Target, a bacterial NUDIX hydrolase (possibly a single domain of it): MEAGQPRTLAQVAVSRSKSKSESRHGDADVRAAGGVVRRYRGVTHRLEVALVHRPRYDDWSFPKGKRDGKETDQETAIREVAEETGFRCTLGADLGAVSYSDAYGRSKVVRYWVMDLAADEDGETFEPNREVDELRWCRPRQADRLLSYDHDRVLLDRLKQVRA

Starting binder, a nanobody (VHH) of 124 residues: QVQLQESGGGLVQPGGSLRLSCAASGRGFSVFTMGWFRQAPGKGREFVASISRNGGTTDYTDSVKGRFTISRDNAKNTMYLQMNNLKPEDTATYYCARERLLTTGNSEESYDHWGQGTQVTVSS

In silico complex, binder last:
């Protein structure tokens, strides 16, 4: 799928309880969910995040995808991360939504969570597939350089805000 | 999107055996617990067996313990149910299913992707 330029809204659009408000809600042509999978490595417990490479677009991003059936966004995020990375994760802090428009003006809204590896996951079980052919554990500065899109870089800033 | 396809059902006499297969398409098969459910005419879908992602943990409903064996081959994206010593009460449509990652359990609600089913009929 293609990625457009991000909307430059700085504020996290954590969903309001009432979803029947304005045309803004009806303008979200694509809804997806994903995860910022983190781990702490080494004697200094350095933070790393998992980025995935999509050969179709030759891009680096956080794992994400569209809802299946009647999933909640949280269920979609966990499932898409598992499918794309091979990692089972626990759901952490809500990082809110990222919105952007494609070249045709269609809007996409992607909701993200912090994710930690499940207790029995070592983060080394990734296997390439046709949709995702590489996974890289990156320190935040490395992730900032490697990510292909500014709307994904926003998630690195939000991750700092929720520190654990 | 994952798609699940069962095969191996059929008609068998009491005491006989069948082996069901569930082929999964898509990515990530090896991450998920998988299960078998069955539905007899006029009844709800009931849990039969489950197997963890690496095959290390299995669970069975009481009526099939000792007779049915669940297994998986992650390299082939396939799950199996070996059914031995079949009884008329095993007659049902058998479904393979993939467990949700955020929930656990042996209920239908713990599973969110389903195959179309394969018929098993045990009769003389």
């Amino acid at each position: 799928m293609e990625a457009g330029q991000p909307r430059t809204l700085a504020q996290v659009a954590v969903s309001r309880s009432k979803s029947k408000s304005e045309s803004r809600h009806g303008d979200a042509d694509v809804r997806a969910a994903g995860g910022v999978v983190r781990r702490y490595r080494g004697v200094t417990h350095r933070l790393e995040v998992a980025l995935v490479h999509r050969p179709r677009y030759d891009d680096w991003s956080f794992p994400k995808g569209k809802r299946d059936g009647k999933e909640t966004d949280q269920e979609t995020a966990i499932r898409e991360v598992a499918e794309e990375t091979g990692f089972r994760c626990t759901l952490g802090a809500d990082l809110g939504a990222v919105s952007y428009s494609d070249a045709y003006g269609r809007s996409k809204v992607v909701r993200y969570w912090v994710m930690d590896l499940a207790a029995d996951e070592d983060g080394e079980t990734f296997e390439p597939n046709r949709e995702v052919d590489e996974l890289r554990w990156c320190r935040p500065r490395q992730a900032d350089r490697l990510l292909s899109y500014d709307h994904d870089r926003v998630l690195l800033d939000r991750l700092k805000q929720v520190r654990a | 999107q994952v798609q699940l396809q069962e095969s191996g059902g059929g008609l068998v006499q009491p005491g006989g055996s069948l082996r069901l297969s569930c082929a999964a398409s898509g990515r990530g098969f090896s991450v998920f617990t998988m299960g078998w459910f069955r539905q007899a005419p006029g009844k709800g879908r009931e849990f039969v067996a489950s197997i963890s992602r690496n095959g290390g943990t299995t669970d069975y409903t009481d009526s099939v313990k000792g007779r049915f064996t669940i297994s998986r081959d992650n390299a082939k994206n396939t799950m199996y149910l070996q059914m031995n010593n079949l009884k008329p009460e095993d007659t049902a449509t058998y479904y393979c299913a993939r467990e949700r990652l955020l929930t656990t359990g042996n209920s239908e609600e713990s599973y969110d992707h389903w195959g179309q089913g394969t018929q098993v009929t045990v009769s003389s």

Residues are numbered sequentially along each chain, without an antibody numbering scheme. The site centers on a helical stretch of the target containing E75, I78, R79, A82, E83 and E84, bordered by loop residues such as D68, E71, G86, R88, E121 and E131. It is rich in glutamates, with a few arginines and small nonpolar surfaces among them. The nanobody approaches it with all three CDR loops and its N-terminal residue.

All structures and outcomes here are computational predictions and may differ from how the proteins really behave. Each step makes one change to the parent sequence, the best design up to that point, and is judged against it.

## Step 1: L101S

In the binder's CDR3, L101 rests against I78 of the target helix. Replacing it with serine is predicted to be damaging. S101 still reaches the target's I78 and also meets E75. Elsewhere, binder F32 gains contact with target A82, while binder H113 loses its packing against target D68. A small polar side chain probably covers an isoleucine less well than leucine does, and the change is dropped.

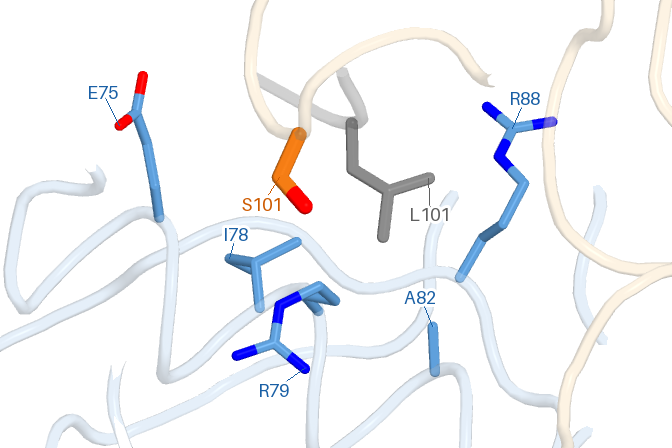
L101S near target E75, I78, R79, A82 and R88, with the old side chain in gray, the new one in orange and target residues in blue. Here and below, any dashes link polar atoms that lie close in one sampled model; the text follows the consensus of the predictions, so the two can differ.

## Step 2: R98P

R98, at the base of CDR3, forms a salt bridge with target E83 while lying near the like charge of target R79. With proline here, the modelled interface deteriorates sharply. The binder can no longer be placed reliably on the target. Proline cannot form the salt bridge, and it also constrains the backbone and removes an amide hydrogen, so either lost charge pairing or a distorted loop could be responsible.

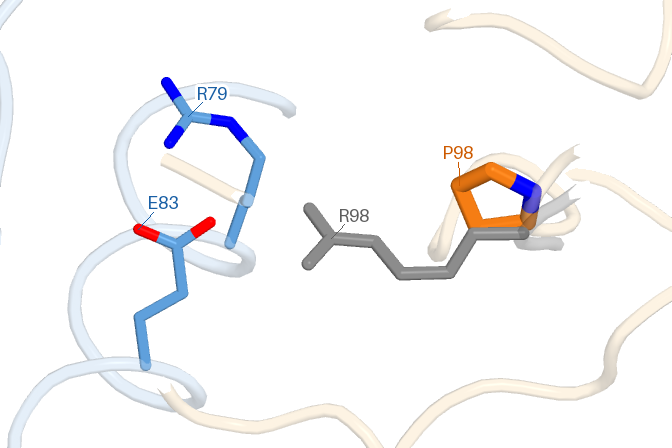
R98P shown with target R79 and E83.

## Step 3: R100K

Binder R100, also in CDR3, makes a salt bridge with target E75. Lysine keeps the positive charge on a slimmer side chain, and the modelled interaction gets stronger. K100 has no persistent contact with the target, and binder F32 loses its contact with target R79. These losses do not explain the gain, though they suggest that the salt bridge is dispensable. R100K joins the parent sequence.

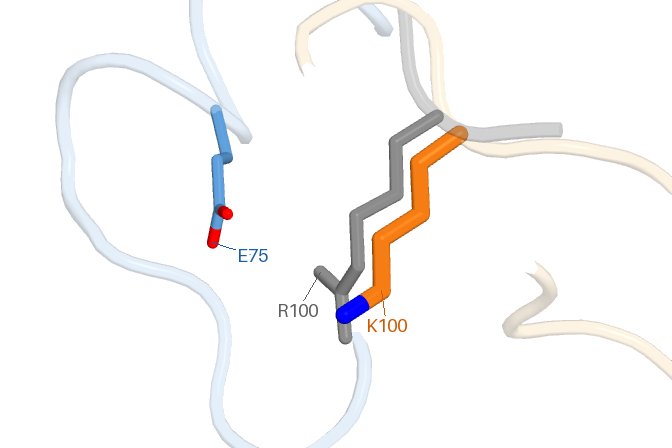
R100K beside target E75.

## Step 4: L102F

In the parent sequence, CDR3 residue L102 lies across target Q74, E75 and I78. The change to phenylalanine is computed to be unfavorable. F102 retains E75 and I78 but no longer touches Q74. Both side chains are hydrophobic, so shape is the likely difference: a flat, rigid ring may fit this part of the helix less well than branched leucine. L102 stays.

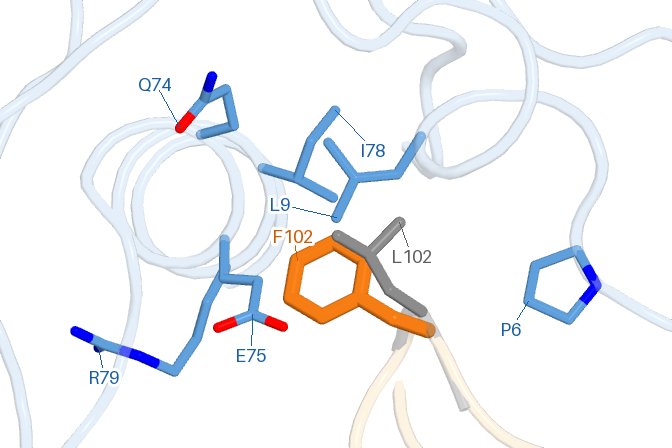
L102F with target P6, L9, Q74, E75, I78 and R79, the old binder superimposed on the new pose.

## Step 5: D112A

Near the end of CDR3, binder D112 sits close to target E71, another negatively charged residue. Alanine at this position is predicted to boost binding. A112 makes no lasting target contact, so the benefit probably comes from relieving repulsion. A residue can thus be worth changing even when its replacement adds no interaction. The parent sequence now carries R100K+D112A.

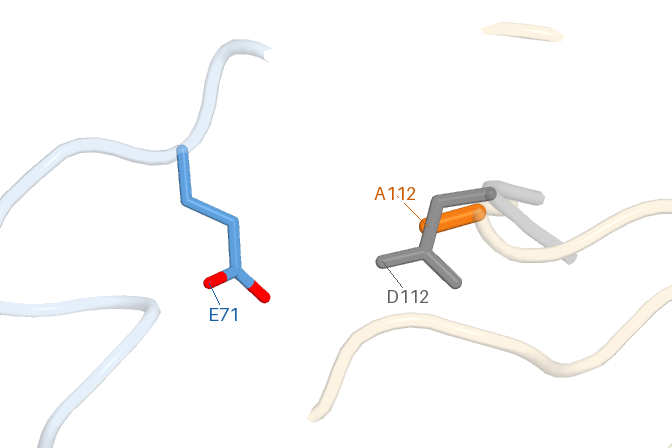
D112A next to target E71.

## Step 6: L101K

This step puts lysine in place of binder L101, which contacts target I78. The modelled interaction gets much weaker, and no dependable binding arrangement emerges. Although the site is acidic overall, this position faces a nonpolar side chain, where a charge is probably costly to bury. As with serine, the result suggests that leucine's hydrophobic surface matters, and the parent sequence is unchanged.

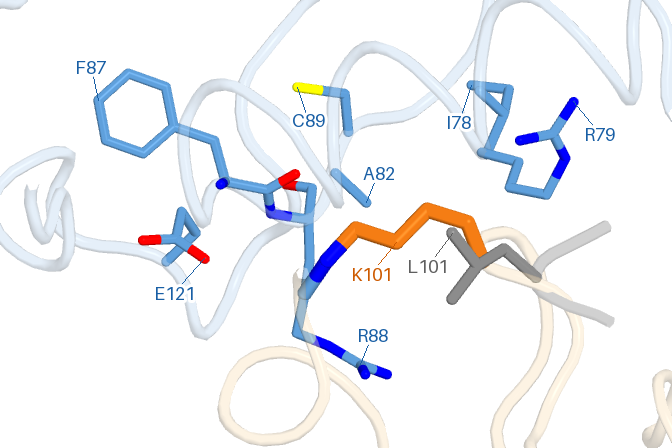
L101K among target I78, R79, A82, F87, R88, C89 and E121.

## Step 7: G28S

G28 in the binder's CDR1 only grazes target E83. Giving it a serine side chain is predicted to diminish binding. S28 nevertheless sits against E83 and forms a hydrogen bond to its backbone, so the new contacts do not account for the result. Glycine may allow a loop conformation or a close approach that a side chain disturbs, and it is retained.

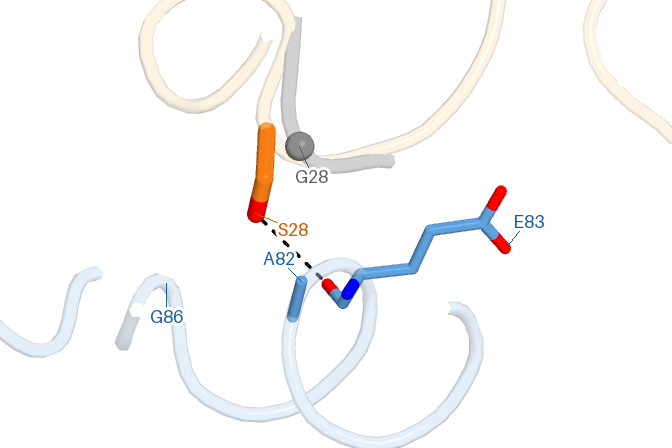
G28S alongside target A82, E83 and G86.

## Step 8: V31F

CDR1 residue V31 nestles against target A82, G86 and R88, and its backbone forms a hydrogen bond with R88. Phenylalanine here is computed to be highly unfavorable, leaving the position of the binder uncertain. Alanine and glycine let a neighbor come very close to the target's main chain, and there is probably too little room for a ring where valine fits. The change is discarded.

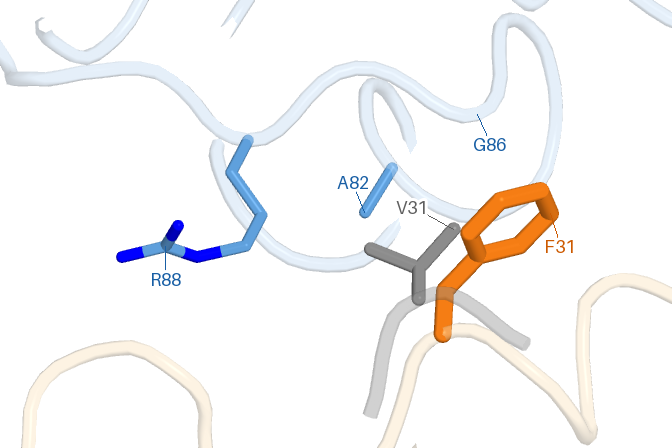
V31F facing target A82, G86 and R88.

## Step 9: R27I

R27 in CDR1 forms salt bridges with target E80, E83, E84 and E131, and lies against E83, N129 and E131. When isoleucine replaces it, the modelled interface improves. The salt bridges are gone, but I27 fits against the target's E83, E84, N129, R130 and E131. Charged residues have nonpolar carbon stems, and covering these may be worth more than ion pairs that compete with water. The parent sequence becomes R27I+R100K+D112A.

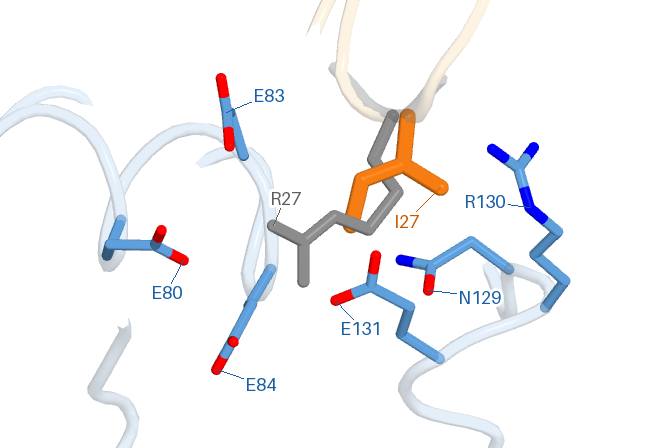
R27I with target E80, E83, E84, N129, R130 and E131.

## Step 10: R53Y

In CDR2, binder R53 makes a salt bridge with target E121 and a hydrogen bond to the backbone of G86, and it lies along target R88 despite their shared charge. A tyrosine is predicted to be severely damaging. Y53 still touches R88 and forms hydrogen bonds with it and with target D120, but the links to G86 and E121 disappear. The binder shifts, and its L102 loses a contact with target L91. Arginine probably anchors this edge of the interface, which outweighs the nearby like charge, so R53 is kept.

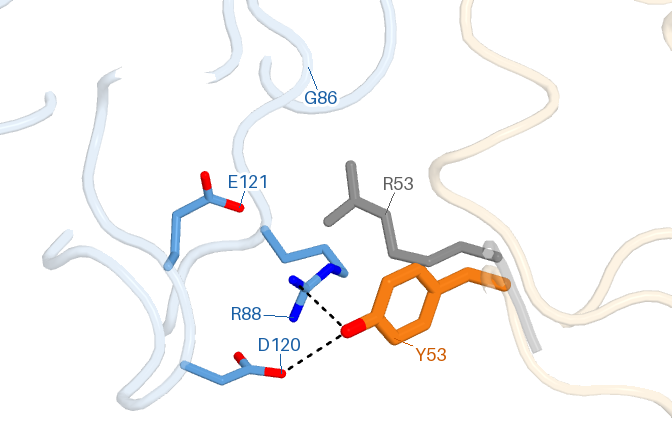
R53Y near target G86, R88, D120 and E121.

## Step 11: G26W

G26 in CDR1 has no consistent contact with the target. Changing it to tryptophan makes the modelled interaction far weaker. W26 finds no steady partner either, and the neighboring binder residue I27 loses contact with target E84. The effect is likely indirect, with the bulky residue altering the loop that presents I27. Glycine remains.

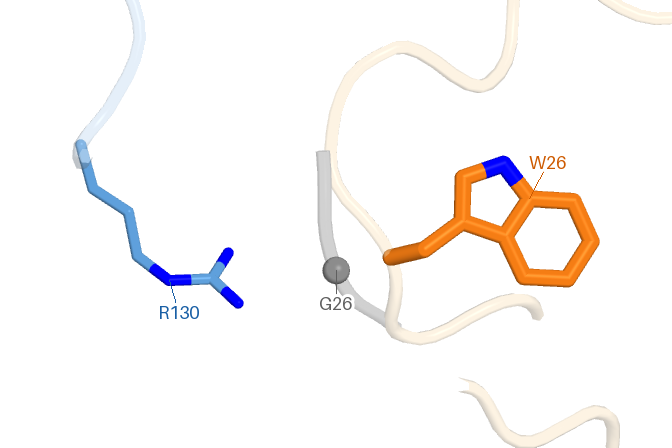
G26W in the vicinity of target R130.

## Step 12: G28I

Here isoleucine replaces binder G28, which just brushes target E83. The change is computed to be strongly unfavorable, and the prediction does not settle on a trustworthy complex. Isoleucine branches right next to the backbone, so it would plausibly aggravate any crowding or strain that serine causes. The parent sequence keeps G28.

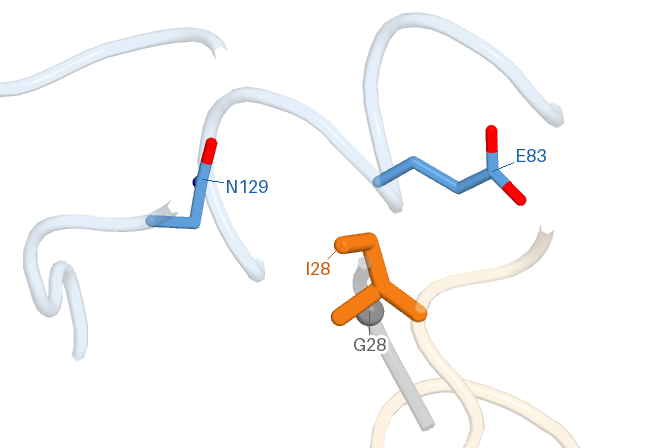
G28I shown with target E83 and N129.

## Step 13: G28R

Arginine is now placed at the same binder position, where glycine lightly touches target E83. The modelled interface deteriorates greatly. Like serine, R28 contacts E83 and hydrogen bonds to its backbone. Binder R98 gains a salt bridge with target E71 and contact with R79, and binder K100 meets target E75. However, binder I27 loses its hold on target E83, E84 and N129. A side chain at position 28 seems to disturb how CDR1 sits, and the added contacts do not compensate. The change is not kept.

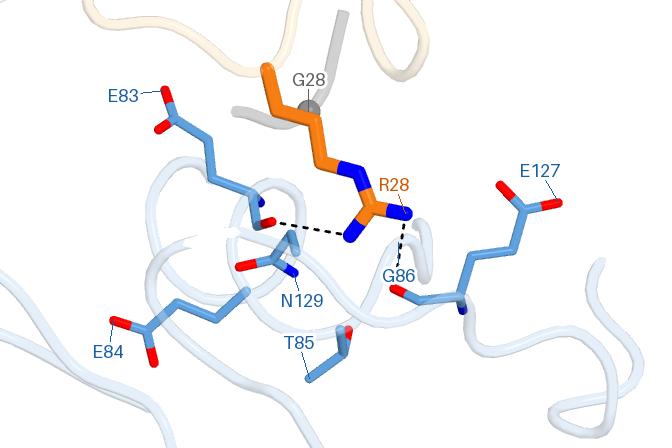
G28R with target E83, E84, T85, G86, E127 and N129.

## Step 14: L102K

Binder L102 now spans target Q74, E75, I78 and L91. Lysine in its place is predicted to diminish binding drastically, and no credible docked arrangement is found. Pairing with E75 might seem possible, but the charge would also lie near the nonpolar I78 and L91. Taken with L102F, this suggests that the position needs both the hydrophobicity and the shape of leucine, which stays.

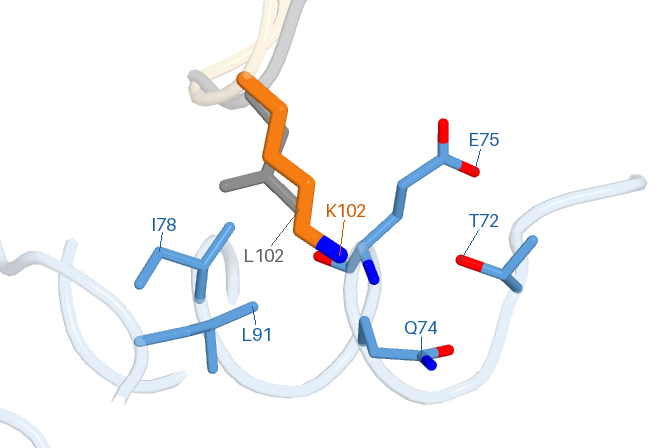
L102K with target T72, Q74, E75, I78 and L91, the variant superimposed on the earlier design's pose.

## Step 15: L101A

This change trims binder L101, the neighbor of target I78, to alanine. The modelled interaction becomes much weaker. A101 still touches I78, but binder L102 loses contact with target L91. Being nonpolar is apparently not enough, and leucine's bulk may both cover I78 and help position L102. The contacts do not make clear why serine cost less, although it was tried on an earlier parent sequence. Leucine is retained.

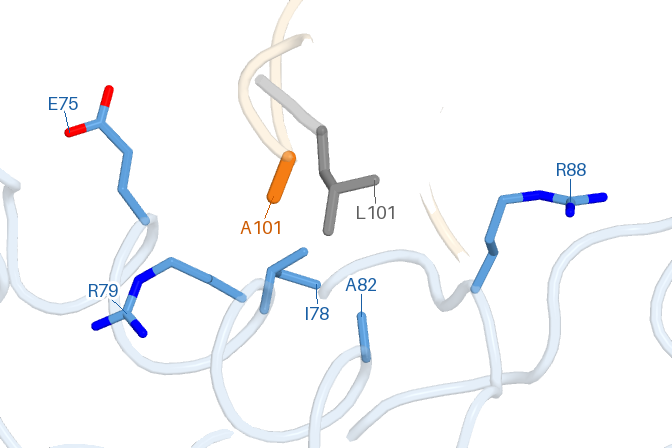
L101A near target E75, I78, R79, A82 and R88.

## The resulting design

The best design overall is R27I+R100K+D112A. Its modelled interaction is far stronger than that of the starting nanobody, and its interface is predicted with confidence.

Final sequence: QVQLQESGGGLVQPGGSLRLSCAASGIGFSVFTMGWFRQAPGKGREFVASISRNGGTTDYTDSVKGRFTISRDNAKNTMYLQMNNLKPEDTATYYCAREKLLTTGNSEESYAHWGQGTQVTVSS

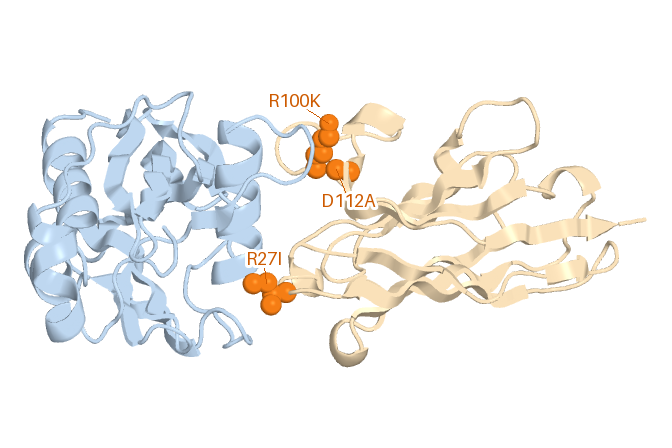
The whole final complex, with the target in pale blue, the binder in pale orange and the side chains that differ from the start as orange spheres.

## What the predictions favor

On this target, the predictions favor well-fitting aliphatic side chains supported by selected charges. In CDR3, leucines at 101 and 102 cover target I78, with L102 extending to Q74, E75 and L91. In CDR1, isoleucine at 27 lies against target E83, E84 and the loop from N129 to E131, while compact valine at 31 fits beside A82, G86 and R88. The arginines to keep are binder R53, which engages target G86 and E121, and R98, which pairs with E83, though only proline was compared with it. Binder F32 contacts target R79 and E83, and binder H113 contacts D68, but neither was varied.

Away from the direct contacts, the predictions prefer lysine to arginine at binder position 100, alanine to aspartate at 112 near target E71, and glycine at 26 and 28. They argue against lysine at 101 or 102, small residues at 101, aromatic rings at 31, 53 or 102, and proline at 98. An acidic surface does not make every positive charge useful, and a new hydrogen bond or salt bridge is not expected to help when it comes at the cost of the existing fit.